Single substitutions in a minibinder against a DUF3224 domain-containing protein

The binder covered the exposed edge of a target β-strand, together with parts of other strands and nearby loops. This surface offered backbone groups for hydrogen bonding, serine and threonine side chains, several charged residues and some nonpolar patches.

Target sequence: MSVHHGKEGEVVVGGSAVGELTSFTLETTGDVVESTQMSDGAKSFIAGRTSFSGTLEMHFDEADSVQTQLTAGASITFKLLPEGSSTGDRKFEGAGIITGMSVTQPLDGIVSRSVTFQGTDALTIGTE

Starting binder sequence: SLTVPARLPIDPDDSEKEVRHKIVRLVKREAKKLIKAGYRDDLKKGVTLNVELDHRAPVTVDVVQDKDDDNLFYVTFGGRNVIIGIPNN

The predicted pose of the binder on its target:
């Protein structure tokens, strides 16, 4: 019986949701100075002269065709949706290159895939 | 504001990138623990983790849960700003 608790948020790569996502991280580098204003007015223009990178964490799933596309060197477009894809939900969008992948198997835990990426274009912050 | 001690095992050979990744995973674990223990309000106001690292200088990590989106966390350490999304639980 599969676990069905991951319905609130998702990551979309190339138009398809990544199965078994457990978390994501997003880091900007360069001149990012604002964290006090989380309103819709901060859309899209973080990116002019800054770079971003991040990670995707998921339960390993050989059957998920989206997971298998996340190989080092691959170019991707993505949407990061912490609450899910309902209208008005927070959204982070961008394009990037996969820089690495690892698979970890703890003795008693679920096998996990961790994927890193480097942004290649502007990071857009908005709503669905 | 709440301050929480934490310890993070680091291998001597871990790169700076690997250490950062381990710090982010620690923050995910600590945030989930704090929510389960009833410290959601503290997370929304901001929590500081004082992290002792093996073989490295200690790190102060500030964690703030988004006011409206419970799955989103803003994390600051070492001059870096990281957004963490935990789409479920």
């Amino acid at each position: 019986m599969s676990v069905h608790h991951g319905k609130e948020g998702e990551v979309v790569v190339g138009g398809s949701a990544v199965g078994e996502l457990t978390s994501f991280t997003l880091e900007t580098t360069g001149d990012v100075v604002e964290s006090t204003q989380m309103s819709d007015g901060a859309k899209s223009f973080i990116a002019g002269r800054t770079s971003f990178s991040g990670t995707l964490e998921m339960h390993f799933d050989e059957a998920d065709s989206v997971q298998t596309q996340l190989t080092a060197g691959a170019s991707i477009t993505f949407k990061l949706l912490p609450e899910g894809s309902s209208t008005g939900d927070r959204k982070f969008e961008g394009a990037g290159i996969i820089t690495g992948m690892s698979v970890t198997q703890p003795l008693d835990g679920i096998v996990s895939r961790s994927v890193t990426f480097q942004g290649t274009d502007a990071l857009t912050i908005g709503t669905e | 504001s709440l301050t929480v001690p934490a310890r993070l095992p680091i291998d001597p050979d871990d790169s700076e990138k690997e250490v950062r990744h381990k710090i982010v995973r620690l923050v995910k674990r600590e945030a989930k623990k704090l929510i389960k223990a009833g410290y959601r309000d503290d997370l929304k106001k901001g929590v500081t983790l004082n992290v002792e690292l093996d073989h490295r200088a200690p790190v102060t990590v500030d964690v703030v849960q988004d006011k409206d989106d419970d799955n989103l966390f803003y994390v600051t350490f070492g001059g870096r700003n990281v957004i963490i999304g935990i789409p479920n639980n």

All structures and binding effects described here came from a computational model, and none was measured. In the starting design, strand 5 of the 89-residue binder paired with the target backbone at F24 and L26, with helix 1, strand 4 and adjoining loops making further contacts. Each variant carried one substitution and was compared with its parent, the best design up to that point.

Given I83->V, predicted binding dropped. Binder I83, in strand 5, had formed a backbone hydrogen bond with target L26 and rested its side chain against target F92. Valine kept the hydrogen bond but, being a carbon shorter, no longer reached the aromatic ring, which probably accounted for the decline.

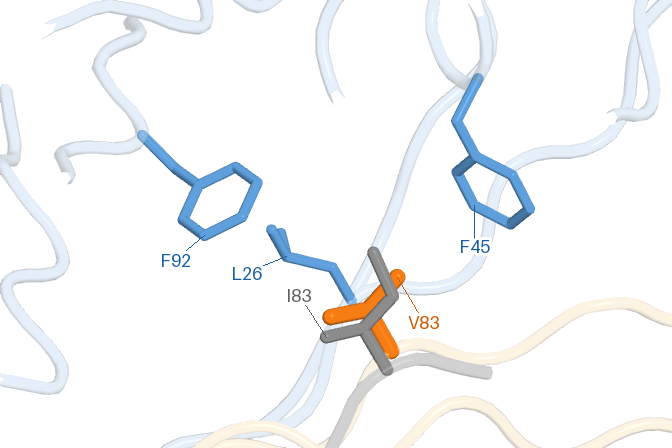
I83->V near target L26, F45 and F92, with the old side chain in gray, the new one in orange and target residues in blue. These views use one predicted model apiece and draw its polar contacts as dashes; the text goes by what most predictions agree on, which may be fewer bonds.

The computed verdict on K28->M was essentially unchanged binding. In binder helix 1, K28 had both touched and hydrogen-bonded to target S23, whereas methionine kept only the packing. Elsewhere, binder I83 gained contact with target L26, and binder Y74 lost contact with target M38. The lysine's hydrogen bond appeared dispensable, but the substitution offered no advantage and was not kept.

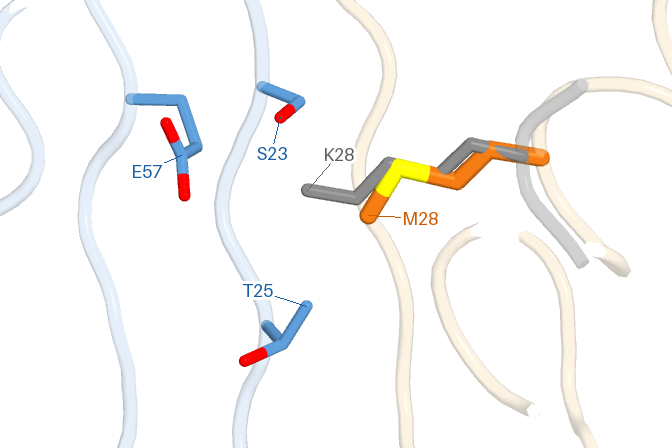
K28->M with target S23, T25 and E57.

I84->L was predicted to improve on the parent. Binder I84, in strand 5, had packed against target T25, while leucine only grazed S23, F24 and T25. Binder V82 now lay against T25, and the contact between binder Y74 and target M38 disappeared. Leucine may have let the paired strands settle differently, although the contacts gave no clear explanation. This variant became the parent.

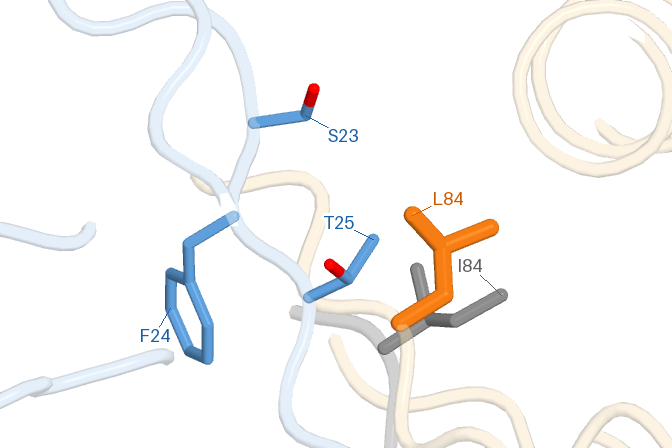
I84->L with target S23, F24 and T25.

The R25->A variant looked like a worse binder than the parent in the model. From helix 1, binder R25 had formed a salt bridge with target E57 and a hydrogen bond with target S114. Alanine made no lasting contact, suggesting that the arginine's reach and charge were useful at this polar patch.

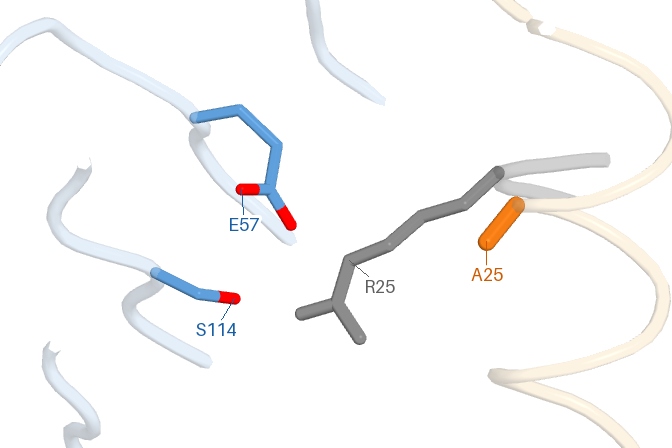
R25->A with target E57 and S114.

V82->S made for a weaker predicted binder. Binder V82, in strand 5, had packed against target T25 and E27, but serine merely brushed L26 and E27. A new contact between binder N81 and target V32 did not compensate. Valine favors strand geometry and can cover the carbon atoms of polar side chains, and either property may have mattered.

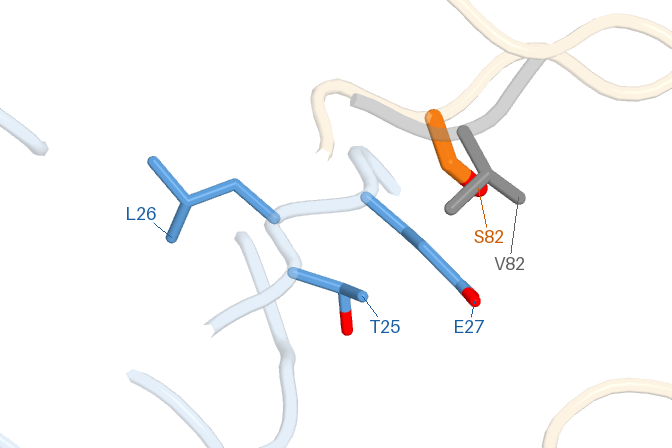
V82->S with target T25, L26 and E27.

With I83->G, modelled binding fell sharply, and the binder could no longer be placed reliably on the target. In the parent, binder I83 had packed against target L26 and F92 while hydrogen-bonding to the L26 backbone. Glycine has no side chain to bury and tends to loosen strands. Together with the smaller loss for valine, this pointed to a need for nonpolar bulk here.

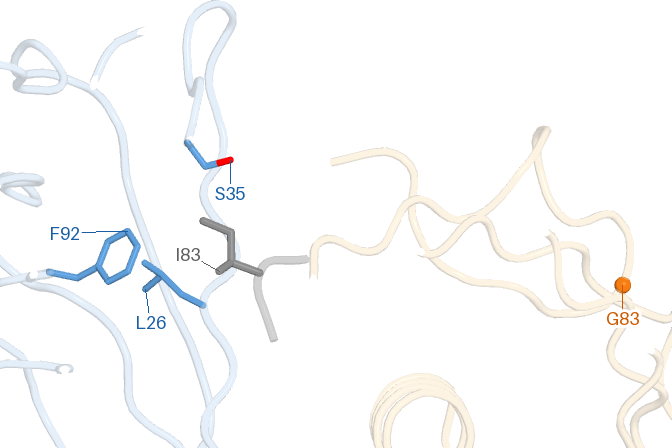
I83->G laid onto the parent's pose, with target L26, S35 and F92.

For D69->N, the prediction was little change in binding. The binder loop residue D69 had touched target E83, bringing like charges close together. Asparagine kept the contact and replaced the repulsion with a hydrogen bond. That apparently favorable exchange was not enough to improve this parent, so aspartate stayed.

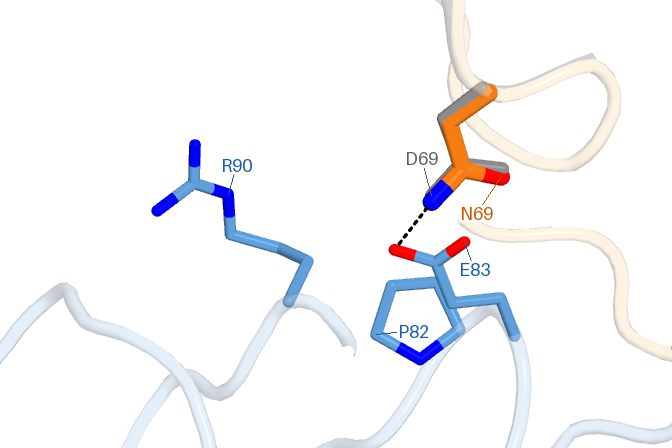
D69->N with target P82, E83 and R90.

I86->K marked a large predicted regression from the parent. Binder I86, in the loop after strand 5, had made only glancing contact with target T22 and S23, yet the lysine variant had no dependable bound arrangement. Such light contacts did not explain the size of the effect. The isoleucine may have supported the binder's own structure beside the strand pairing.

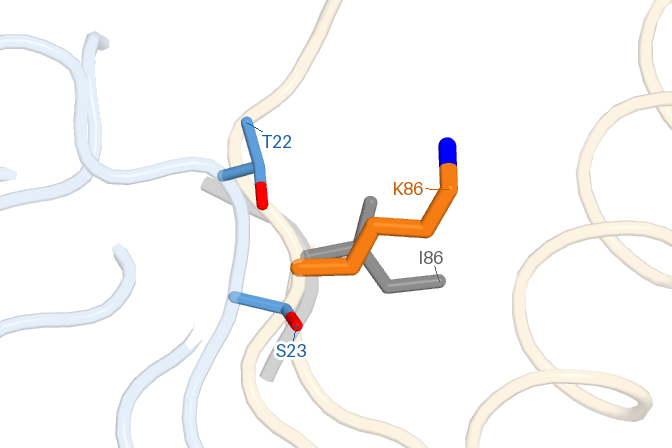
I86->K with target T22 and S23.

The V24->K variant appeared to bind less well than the parent in the calculation. Binder V24, in helix 1, had scarcely touched target T25, whereas lysine formed a salt bridge with target E27. The new contact therefore did not account for the outcome. One possibility was that an exposed ion pair was worth less than valine's packing within the binder.

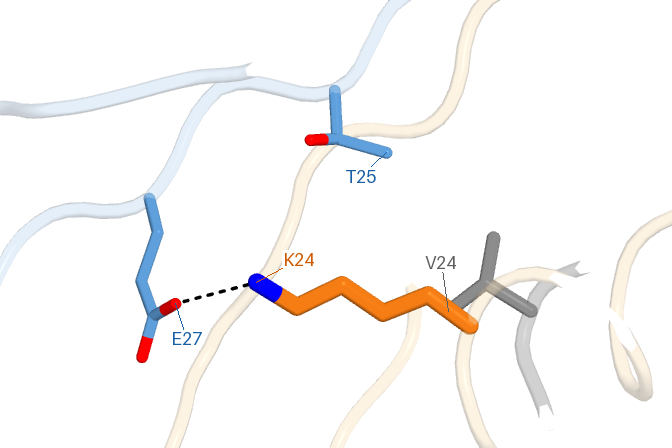
V24->K with target T25 and E27.

K28->P left the binder about as good as before in the prediction. In this parent, binder K28 had packed against target S23 and hydrogen-bonded to both T22 and S23. Proline made no persistent target contact, while binder D69 picked up a contact with target P82. As with methionine, the lysine's interactions seemed expendable, although tolerance of proline in a helix deserved caution because it usually disrupts the backbone. Lysine was retained.

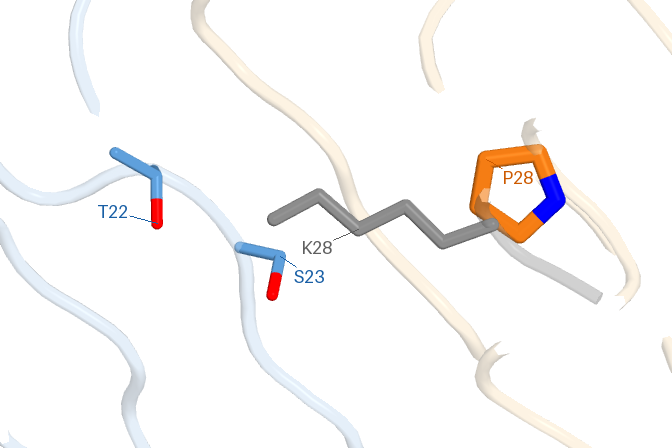
K28->P with target T22 and S23.

Given L72->E, computed binding dropped steeply, and the model found no convincing placement for the binder. Binder L72, in strand 4, had sat against target P82 and F92. Burying a carboxylate against proline and phenylalanine rings would strip it of water without supplying a partner, a likely cause of the loss.

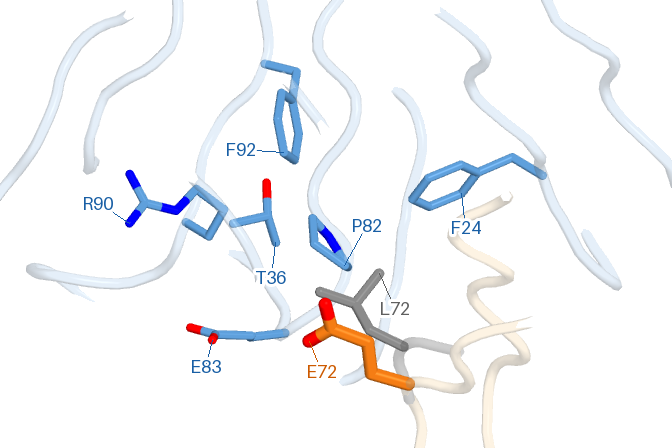
L72->E with target F24, T36, P82, E83, R90 and F92.

The verdict on N71->H was improved predicted binding. The binder loop residue N71 had touched target P82 and hydrogen-bonded to its backbone. Histidine gave up that bond but packed against both P82 and E83, and binder P87 exchanged its contact with target L21 for one with P82. A compact ring may have covered this target loop better than the amide had. The substitution was carried forward alongside L84.

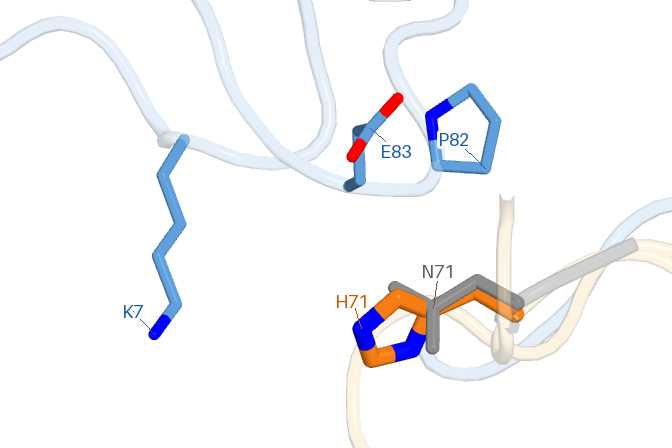
N71->H with target K7, P82 and E83.

K36->R was computed to be a step back from the parent. Neither lysine nor arginine at this position in binder helix 1 made sustained contact with the target, and the charge was conserved. The interface contacts offered no explanation.

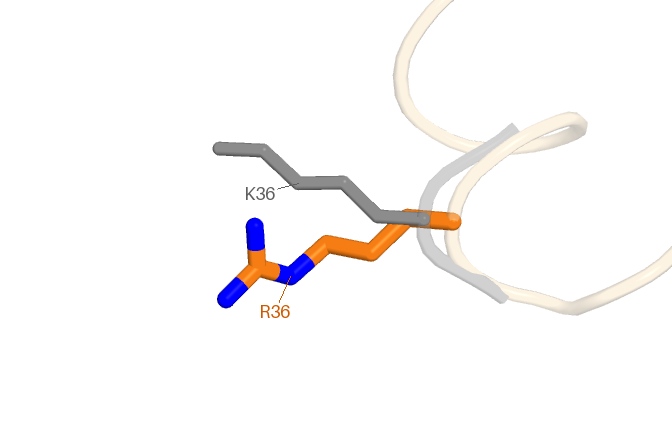
K36->R, with no target residue close enough to be drawn.

The D69->S variant looked like a better binder than the parent in the model. Serine removed the negative charge next to target E83, hydrogen-bonded to that glutamate and remained packed against it. Asparagine had done the same without benefit, so charge relief and the hydrogen bond were unlikely to be the whole reason. Serine's smaller size may have helped, as may the neighboring binder H71, which the asparagine variant had lacked. S69 joined H71 and L84 in the parent.

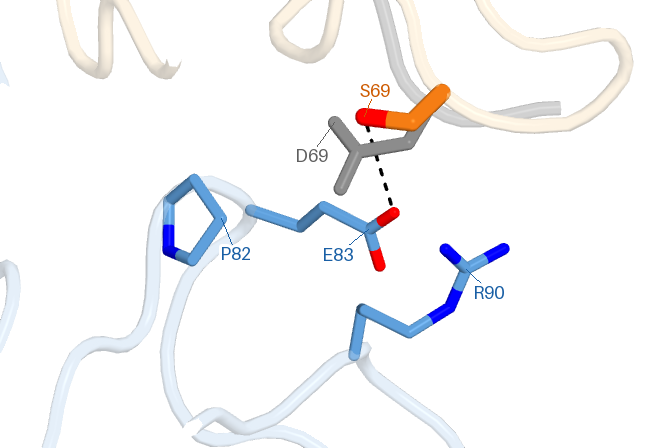
D69->S with target P82, E83 and R90.

H71->Y made for a much worse binder in the prediction. Whereas binder H71 had rested on target P82, tyrosine touched and hydrogen-bonded to target E8 instead. The binder lost the hydrogen bond from S69 to target E83, the packing of L72 on target R90 and a salt bridge that K28 had by then formed with target E57. Binder D66 also moved near the like-charged E83, while binder P87 gained contacts with target G9 and L21. The larger ring probably did not fit where histidine had, and so disturbed the surrounding interface.

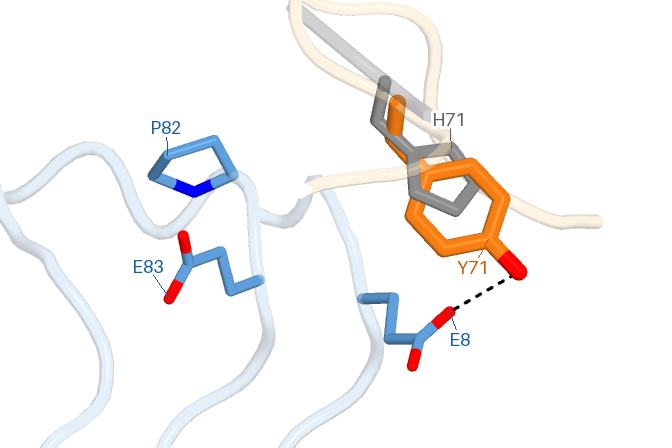
H71->Y with target E8, P82 and E83.

With S69->V, predicted binding declined. Valine packed against target P82, E83 and R90 but could not replace the hydrogen bond from serine to E83. The salt bridge between binder K28 and target E57 was also lost, binder R25 regained its hydrogen bond to target S114, and binder P87 shifted from target E8 to G9. Broader nonpolar contact seemed to suit this charged patch less than a small hydroxyl did, and serine was kept.

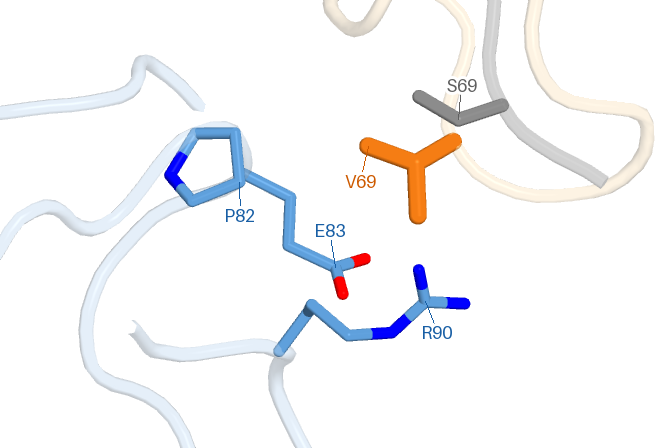
S69->V with target P82, E83 and R90.

The best design overall carried I84->L + N71->H + D69->S. It was predicted to bind far better than the starting design, and its interface was modelled with confidence.

Final binder sequence: SLTVPARLPIDPDDSEKEVRHKIVRLVKREAKKLIKAGYRDDLKKGVTLNVELDHRAPVTVDVVQDKDSDHLFYVTFGGRNVILGIPNN

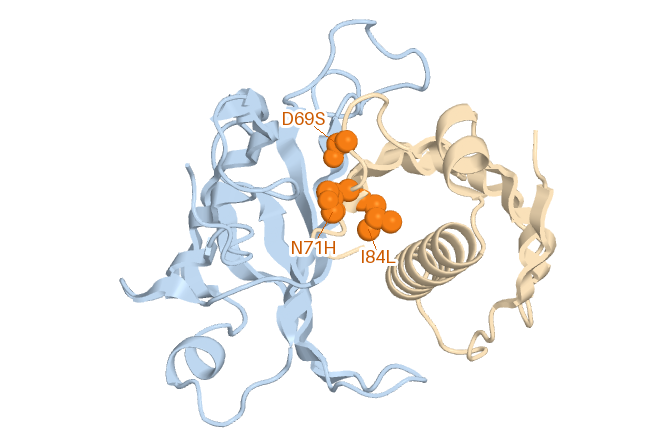
The final complex, with the target in pale blue, the binder in pale orange and side chains that differ from the start as orange spheres.

Overall, the predictions favored a binder that paired its backbone with target F24 and L26, here through G85 and I83, and covered target F92 and P82 with sizeable nonpolar side chains at binder positions 83 and 72. Along the paired strand, valine was preferred to serine at 82 and leucine to isoleucine at 84. Beside target P82 and E83, the favored binder residues were a compact ring at 71, namely histidine, and a small, neutral hydrogen-bond donor at 69, namely serine. Binder R25 supplied a useful positive charge opposite target E57, whereas position 28 was tolerant in the parents tested. The final model also placed binder H21 against target T55 and T116, and paired binder R80 with target E27 and binder D66 with target R90, but these binder positions were never varied.

The predictions argued most strongly against glycine at binder position 83, glutamate at 72, lysine at 86 and tyrosine at 71. They also disfavored valine at 83 or 69, alanine at 25, lysine at 24 and arginine at 36. An added salt bridge or hydrogen bond did not reliably improve modelled binding, and residues that made little or no contact with the target were not necessarily safe to change.